Designing a minibinder against the cysteine protease YraA

The target was YraA, a bacterial cysteine protease, and the sequence used may represent only one domain of it. The binder was a largely helical protein of 89 residues.

Target sequence: MMKLNKILAMTALAVSSVAQADEVLVVMSDVSEMQLKGGYNYQTGVYLNELMEPVKLLLDAGHTLTFATPTGQAPTLDPVSDTPSHFLDESDTNYQSHKALFEQLQLTDKAASPVVSFSRIEQMGIESFDAVFVPGGHAPLGDLVANDQLGEFLRHFNAEGKPTALVCHGPIALLSSMPNSKEFERKLKAGEQPQPSEGWPYAGYQMTTFSNTEETVATQYYLGGDELYFWPQDALIHAGAKYSKGEQDWHPHIVVDRELITGQNNKSSVGVAQALLKALD

Starting binder sequence: VNFGFLSDSLFASFFSGAQFFARQNGLSEERREESFRRMYEAVRAQYGDPENEAELRELFEYMARFLRENPGATLEEIRRAYEEFMRRR

Co-folded model of the target and the binder:
Amino acid sequence: MMKLNKILAMTALAVSSVAQADEVLVVMSDVSEMQLKGGYNYQTGVYLNELMEPVKLLLDAGHTLTFATPTGQAPTLDPVSDTPSHFLDESDTNYQSHKALFEQLQLTDKAASPVVSFSRIEQMGIESFDAVFVPGGHAPLGDLVANDQLGEFLRHFNAEGKPTALVCHGPIALLSSMPNSKEFERKLKAGEQPQPSEGWPYAGYQMTTFSNTEETVATQYYLGGDELYFWPQDALIHAGAKYSKGEQDWHPHIVVDRELITGQNNKSSVGVAQALLKALD
Amino acid sequence: VNFGFLSDSLFASFFSGAQFFARQNGLSEERREESFRRMYEAVRAQYGDPENEAELRELFEYMARFLRENPGATLEEIRRAYEEFMRRR
């Protein structure tokens, strides 16, 4: 009883400061493996730094976080992200600090994870959240592109002008908000160039995502020369986004347009979080 | 960073990622060697420049040999091999 009470008290003190708290929804994929176009499998998941750089900044600012996946299953960590290299400063000290917080939160633990389903978010009421954040890794391509529940959440955030922040491959989730997202996704997977869907709320927004030039190189290193069925930059452009990328690959590039905050790559995670914090201030 | 398009730390992690994928899918040594050639060609085509081309080729030859000689190398060992190459250049 004392140990359980201490754990609960420490968790409450670590994750909440009610004087300035906003409620931030953190959306992750619960896909752990993806079949690639050439037949190989890719063990995927969330990138450690893309989740934890924003999470730590939001918690340090006193915000309350709710973690959700489509089915409520715990997400997986992409193993290639468990390194200092993807962190903005690439320092071992900063990596160890964020990894320790990650382990404390137990987000990927199948038994102890605090992650809830999108259906649970619906029960809580999406209007109770002040912002949404979507980290990267390749996993969002598997289950966030055409999820109807996520589409409703994003339409709410768009209609209410609530800060909406996404990084790396995470911006692909914006496609879920179009009326015919499943048809759009099917065409993308078929190698077609679908036309913009009428009613996509982010049509004409300036935004970024993992670039084609970065994806060209990443397929050789992380995907063994196999390919994704479609690439984030192309997919968002087909949907009607005004895409931009930074002058140098693998360097921070953040785009803010109205409520939408997007970061190009792994190195953009701090910048996205800083813009989100500013929008909540 | 000598190549200018990536930090050394991030570039080293690319080799670790390639090895992880190869292990996950049980790639043969021949397929792994082909993957390294494709990696070199992609980086050269995307980011190459005449002033660094020889050093870039030498890095890929070194890392390919290291992984061939050390098929069980950990991600940390791969990172250290990359850093050793770069320190001597």

The site on the target included a helical stretch carrying T213, V217, Q220, Y221 and Y222, followed by a loop through L223 and G224. Strand residues L36 and Y40 to Q43 also contributed, as did P79, V80, S85, H86, E90 and a loop bearing D249 and W250. The starting binder met this surface mainly with its first two helices.

All structures and binding outcomes described here were computed, not measured. Each variant was compared with the parent sequence, meaning the best design up to that point, and every edit refers to a binder position.

1. The first edit was N25M, in helix 1. The asparagine had rested against target Y40 and formed a hydrogen bond with the backbone of target N41. The predicted consequence for complex formation was a large loss. The variant could not be placed on the target with confidence, so its contacts could not be described. Methionine is longer than asparagine and lacks its polar amide, which probably made it a poor partner for the exposed backbone of a strand.

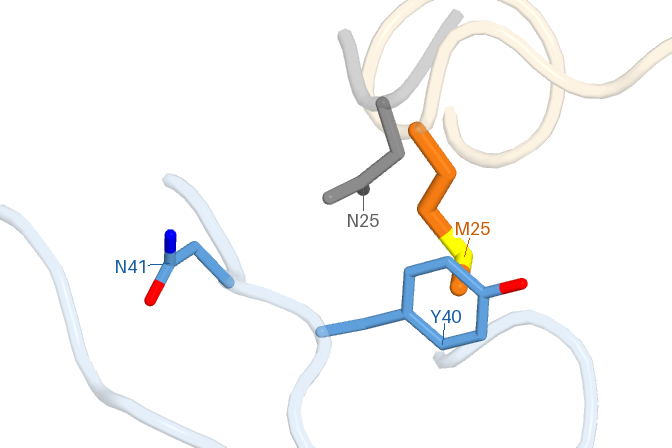
N25M near target Y40 and N41, with the variant overlaid on the parent's pose, the old side chain in gray, the new one in orange and target residues in blue. Dashes in these pictures mark polar contacts in a single prediction; a bond that most other predictions lack is treated as absent in the text.

2. This variant combined L6D, in the loop before helix 1, with M39G, in helix 2. The leucine had packed against target W250, and the methionine against target Q220 and Y221. In this binder, the pair was predicted to reduce binding sharply. The binder adopted a different pose, in which D6 had no lasting contact and G39 only grazed target Q104. Putting a charge where a leucine had covered a tryptophan was a plausible cause, but the effects of the two edits could not be separated.

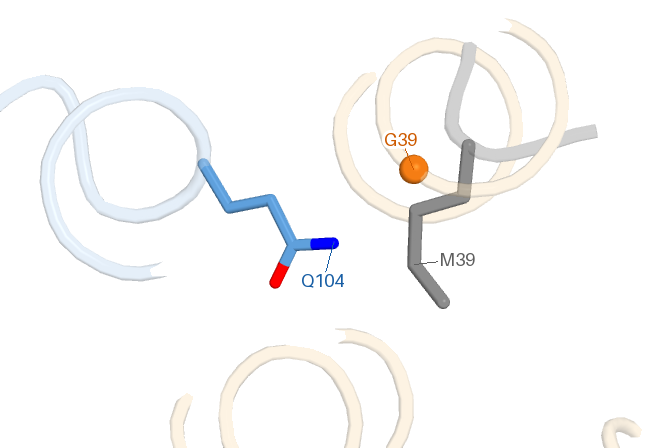
M39G near target Q104, with the parent binder overlaid on the variant's pose.

3. The edit M39N replaced the same methionine, which lay against target Q220 and Y221, with a shorter, polar residue. Predicted affinity was lower than that of the parent sequence. N39 still touched both target residues, and binder F15 gained contact with Y221, so the contacts alone did not explain the decline. One possibility is that the amide was partly shielded from water without finding a hydrogen bond in return.

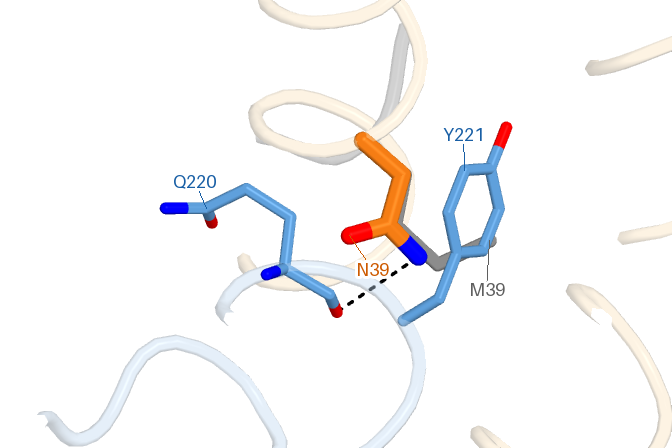
M39N beside target Q220 and Y221.

4. The edit F60W enlarged an aromatic residue in helix 3 that had packed against target Y221. The modelled result for complex formation was a loss. W60 kept that contact, while binder F5 reached target W250, binder S13 formed a hydrogen bond with target Y222, and binder S9 lost its packing against target E90. These scattered changes suggested that the bulkier ring had nudged helix 1. Gaining contacts did not in itself make a better design.

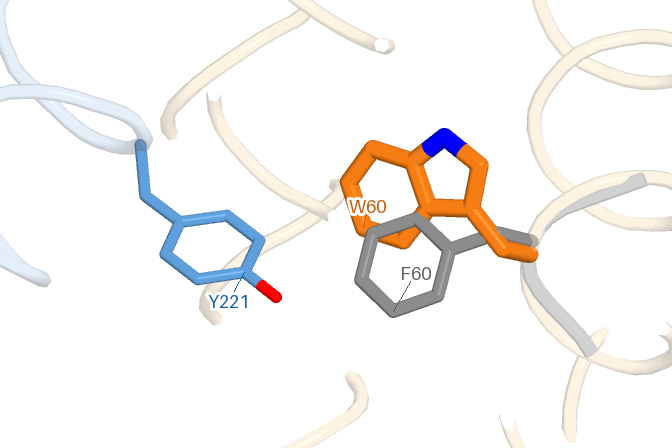
F60W beside target Y221.

5. The edit L75D put an acidic residue in helix 4, where the leucine had made no consistent contact with the target. It was predicted to boost binding, and the variant became the parent sequence. D75 also stayed clear of the target, so the interface offered no explanation. Aspartate can be favorable near the start of a helix, and an effect on the binder's own fold was possible, though unproven.

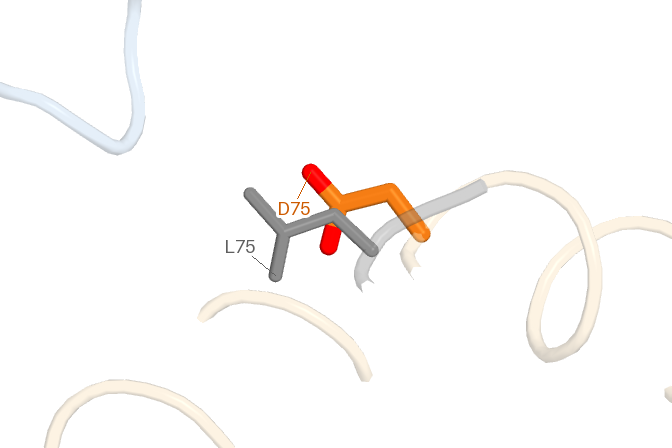
L75D, with no target residue close enough to be drawn.

6. The edit S35F placed a large ring in helix 2, where the serine had only brushed target G224. Computed affinity fell far below that of the parent sequence. F35 packed against target Q220, Y221 and G224, but its neighbors were disturbed. Binder F21 lost target L36, binder N25 lost its hydrogen bond to the backbone of target N41, and binder R31 exchanged its bond to the G224 backbone for one to target Y40. The ring probably acted as a wedge in a space suited to a small side chain.

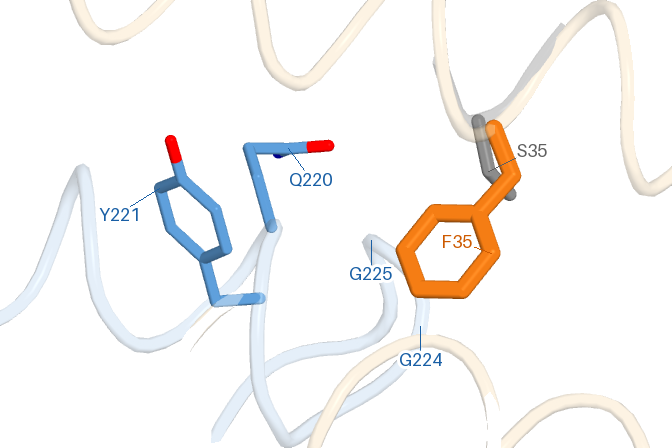
S35F among target Q220, Y221, G224 and G225.

7. The edit S9R changed a helix 1 serine that had hydrogen bonded to target S85, with its backbone also taking part, and had touched target E90. The prediction showed essentially no difference in complex formation, and the parent sequence was kept. R9 packed against target P84, S85 and E90, bonded to the E90 backbone and formed a salt bridge with target D92. Binder S13 took up a hydrogen bond to S85. The new polar interactions probably just compensated for the old ones and for the cost of ordering a flexible arginine.

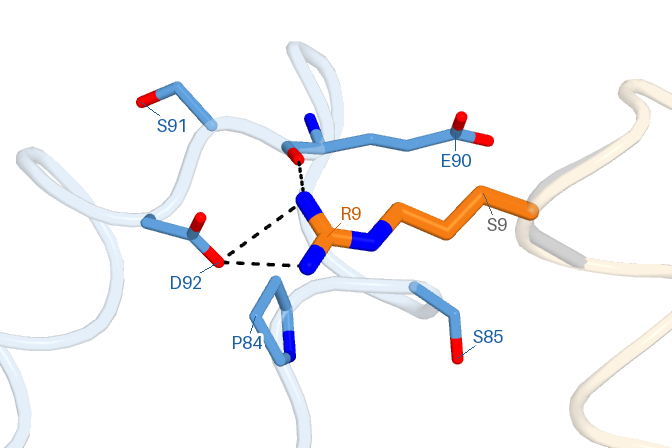
S9R near target P84, S85, E90, S91 and D92.

8. The edit E61D shortened an acidic side chain in helix 3 that had no regular partner on the target. In this binder, it did not appreciably alter predicted binding and was not retained. D61 likewise stayed off the interface, although binder F15 picked up contact with target Y221. Keeping the same charge away from the site presumably changed little that mattered.

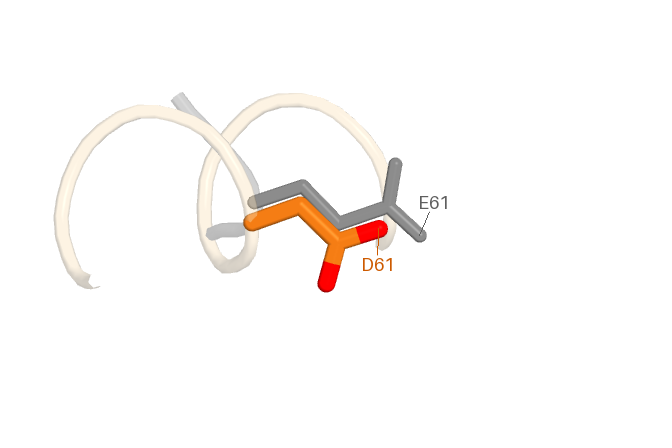
E61D, with no target residue within drawing range.

9. This variant paired L6D with M39V, replacing the leucine on target W250 and the methionine on target Q220 and Y221. Its expected affinity was far lower than that of the parent sequence. No reliable arrangement of the complex emerged. Both variants containing L6D had now fared very poorly, which cast suspicion on the aspartate. However, L6D was never tested alone, and the branched valine, which is less comfortable in a helix than methionine, could also have contributed.

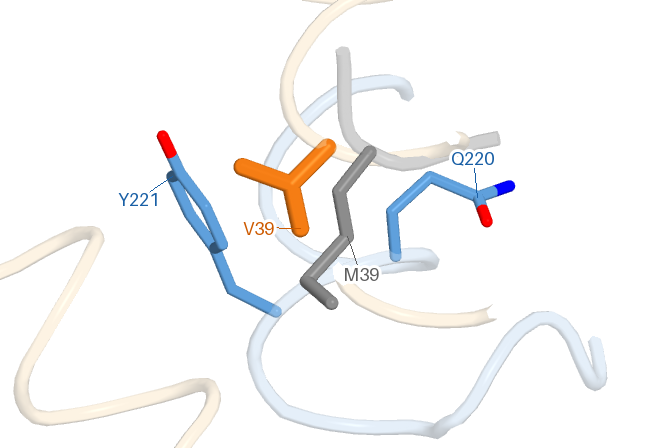
M39V near target Q220 and Y221.

10. The edit Q24R introduced a positive charge in helix 1, at a glutamine that only lightly touched target Q43 in the parent sequence. The computed effect on complex formation was negligible, and the edit was set aside. R24 packed against Q43, hydrogen bonded to it and formed a salt bridge with target E33. As at position 9, an added charge pair brought no clear benefit, perhaps because water competes well for charged groups at the edge of an interface.

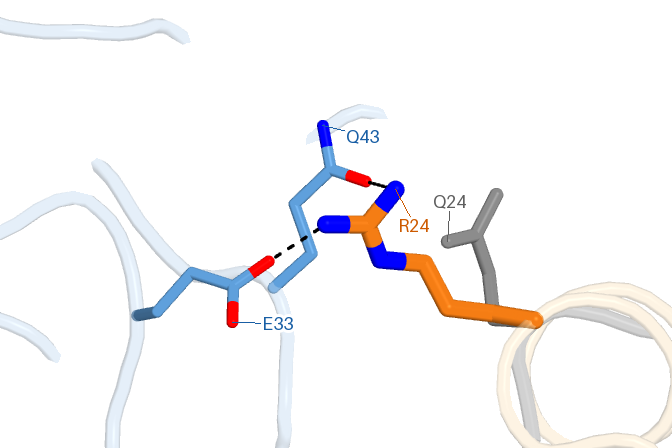
Q24R near target E33 and Q43.

11. This variant combined G17A in helix 1 with M39G in helix 2. The glycine had made only glancing contact with target V80, Y221 and Y222, whereas the methionine had packed against target Q220 and Y221. Together the edits were predicted to strengthen binding, and both entered the parent sequence. A17 packed against V80 and Y222, while G39 scarcely reached the methionine's former partners. Binder F15, F21 and S35 gained contact with target Y221, Y42 and G224, respectively, while binder V43 lost Y221 and binder Q46 lost target V217. Alanine may have filled a small gap and steadied its helix, and glycine may have let helix 2 settle differently, but neither could be credited alone. The result did show that G39 could be accommodated, adding to the suspicion of L6D in variant 2.

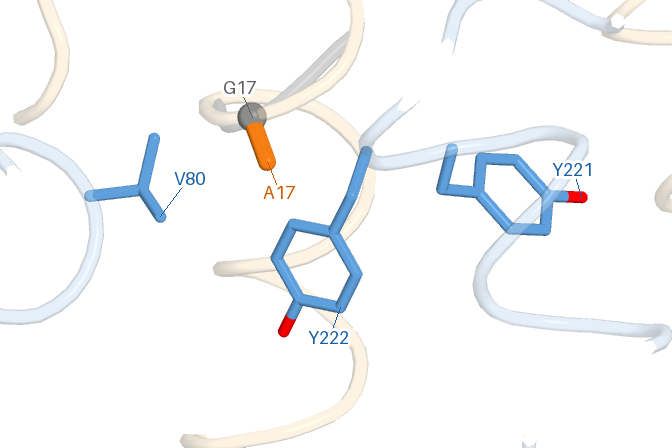
G17A among target V80, Y221 and Y222.

12. The edit F36L replaced a helix 2 phenylalanine that had only just reached target Y221. Predicted affinity rose above that of the parent sequence, and the edit was carried forward. L36 of the binder packed against Y221, while binder F60 lost its contact with that tyrosine. The smaller leucine probably fitted the space around the target ring better while keeping it hydrophobic.

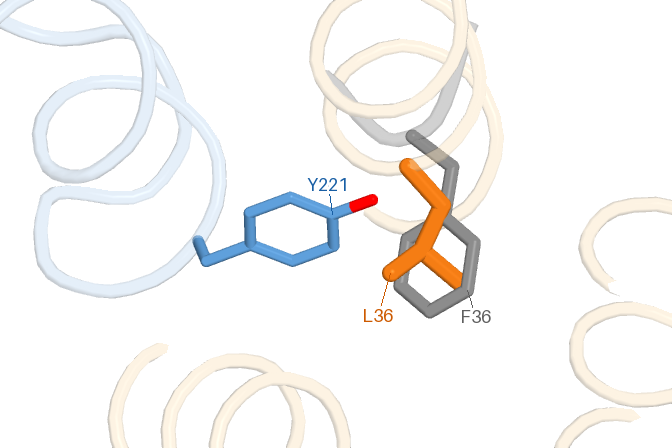
F36L beside target Y221.

13. This variant changed two neighbors in helix 1, with F14Y and F15M. F14 had sat among target V217, Y221, Y222 and W250, and F15 had lain against Y221. The modelled consequence for complex formation was a severe loss. Both new residues kept those partners, and Y14 added a hydrogen bond to W250, while binder Y47 lost its own bond to that tryptophan. Binder F5 and F60 gained contact with W250 and Y221, respectively. A hydroxyl may have been costly in this hydrophobic pocket, or methionine may have supported Y221 less well than a ring did; the variant could not distinguish these explanations.

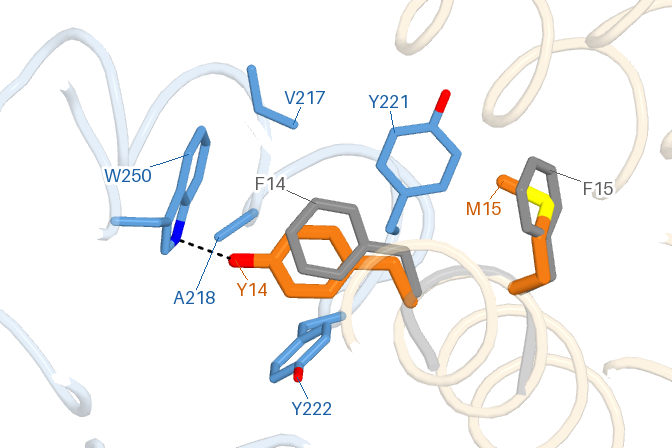
F14Y and F15M near target V217, A218, Y221, Y222 and W250.

14. The edit L27W enlarged a residue in the loop between helices 1 and 2, where leucine had packed against target Y40. In this binder, it reduced predicted binding. W27 touched both Y40 and target G224. Along helix 2, the backbone of G39 bonded to target Y221, and V43 and Q46 regained their earlier contacts. In helix 1, however, L10, F15 and F21 lost target H86, Y221 and L36, respectively. The large ring seemed to have shifted the binder at the expense of helix 1.

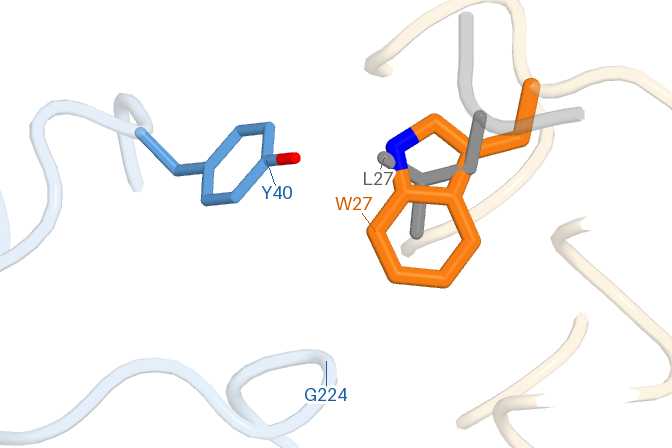
L27W near target Y40 and G224.

15. The edit Y47L removed a helix 2 tyrosine that had both packed against and hydrogen bonded to target D249 and W250. Computed affinity was similar to that of the parent sequence, which was retained. L47 made no persistent contact with the target. Binder F5 and F11 gained contact with W250 and target Y221, respectively, and binder L10 lost target H86. Either the tyrosine contributed less than its contacts implied, or the repacking made up for its absence.

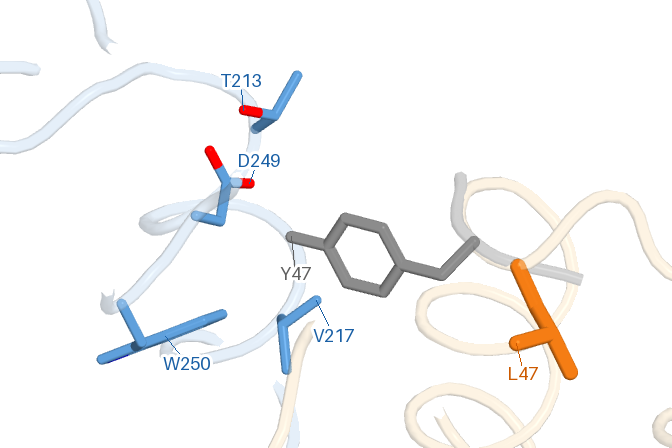
Y47L near target T213, V217, D249 and W250.

16. The edit N25S shortened the helix 1 asparagine that packed against target Y40 and bonded to the backbone of target N41. Predicted complex formation was about the same, and the parent sequence stood. S25 gave up the packing but preserved the hydrogen bond. Binder L27 reached target G224, binder S35 bonded to the backbone of target Q220, and binder Y47 lost its bond to target W250. Set beside N25M, this suggested that a compact hydrogen-bonding side chain mattered more here than contact with Y40.

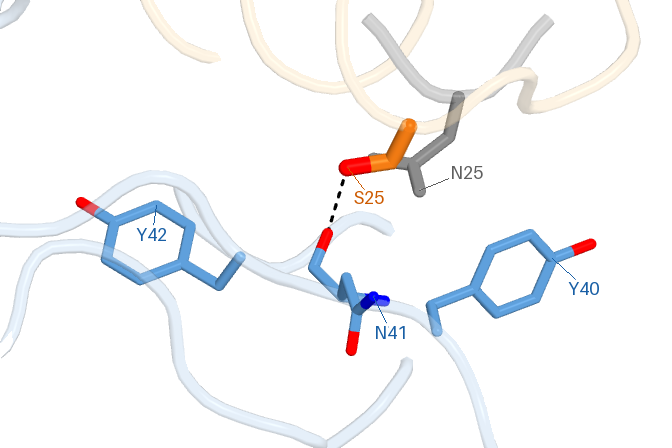
N25S near target Y40, N41 and Y42.

The best design overall was variant 12, carrying G17A, F36L, M39G and L75D. It was predicted to bind far better than the starting design, and its interface was modelled with confidence.

Final binder sequence: VNFGFLSDSLFASFFSAAQFFARQNGLSEERREESLRRGYEAVRAQYGDPENEAELRELFEYMARFLRENPGATDEEIRRAYEEFMRRR

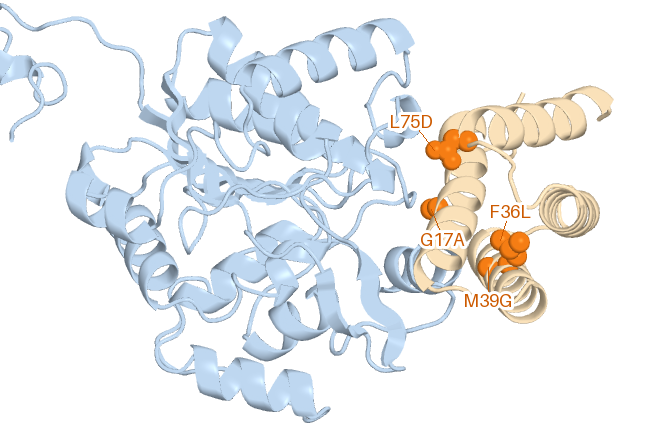
The whole final complex, with the target in pale blue, the binder in pale orange and side chains that differ from the start shown as orange spheres.

The predictions favored a close hydrophobic fit around target Y221, Y222 and W250. On the binder, F14 lay at the center of this surface, F15, A18 and L36 surrounded Y221, and L6 and L10 covered W250. The backbones of binder A18 and Y40 also hydrogen bonded to Y221. Binder F20 and F21 extended the packing toward the target's strands, although they were never varied. The preferred side chains were alanine at 17 together with glycine at 39, leucine at 36, a small residue at 35 and a compact polar one at 25 to meet the backbone of target N41. Aspartate at 75 was favored for reasons the interface did not reveal.

Peripheral polar contacts appeared more negotiable, since salt bridges from positions 9 and 24 gave no clear predicted gain and the hydrogen bonds of Y47 could be given up. The predictions argued against larger aromatic rings at 27, 35 and 60, methionine at 25, asparagine at 39 and the combination of F14Y with F15M. Aspartate at 6 also looked risky, though it was tested only alongside other edits. Overall, they favored side chains sized to the available space, which left helix 1 seated against the target's aromatic residues.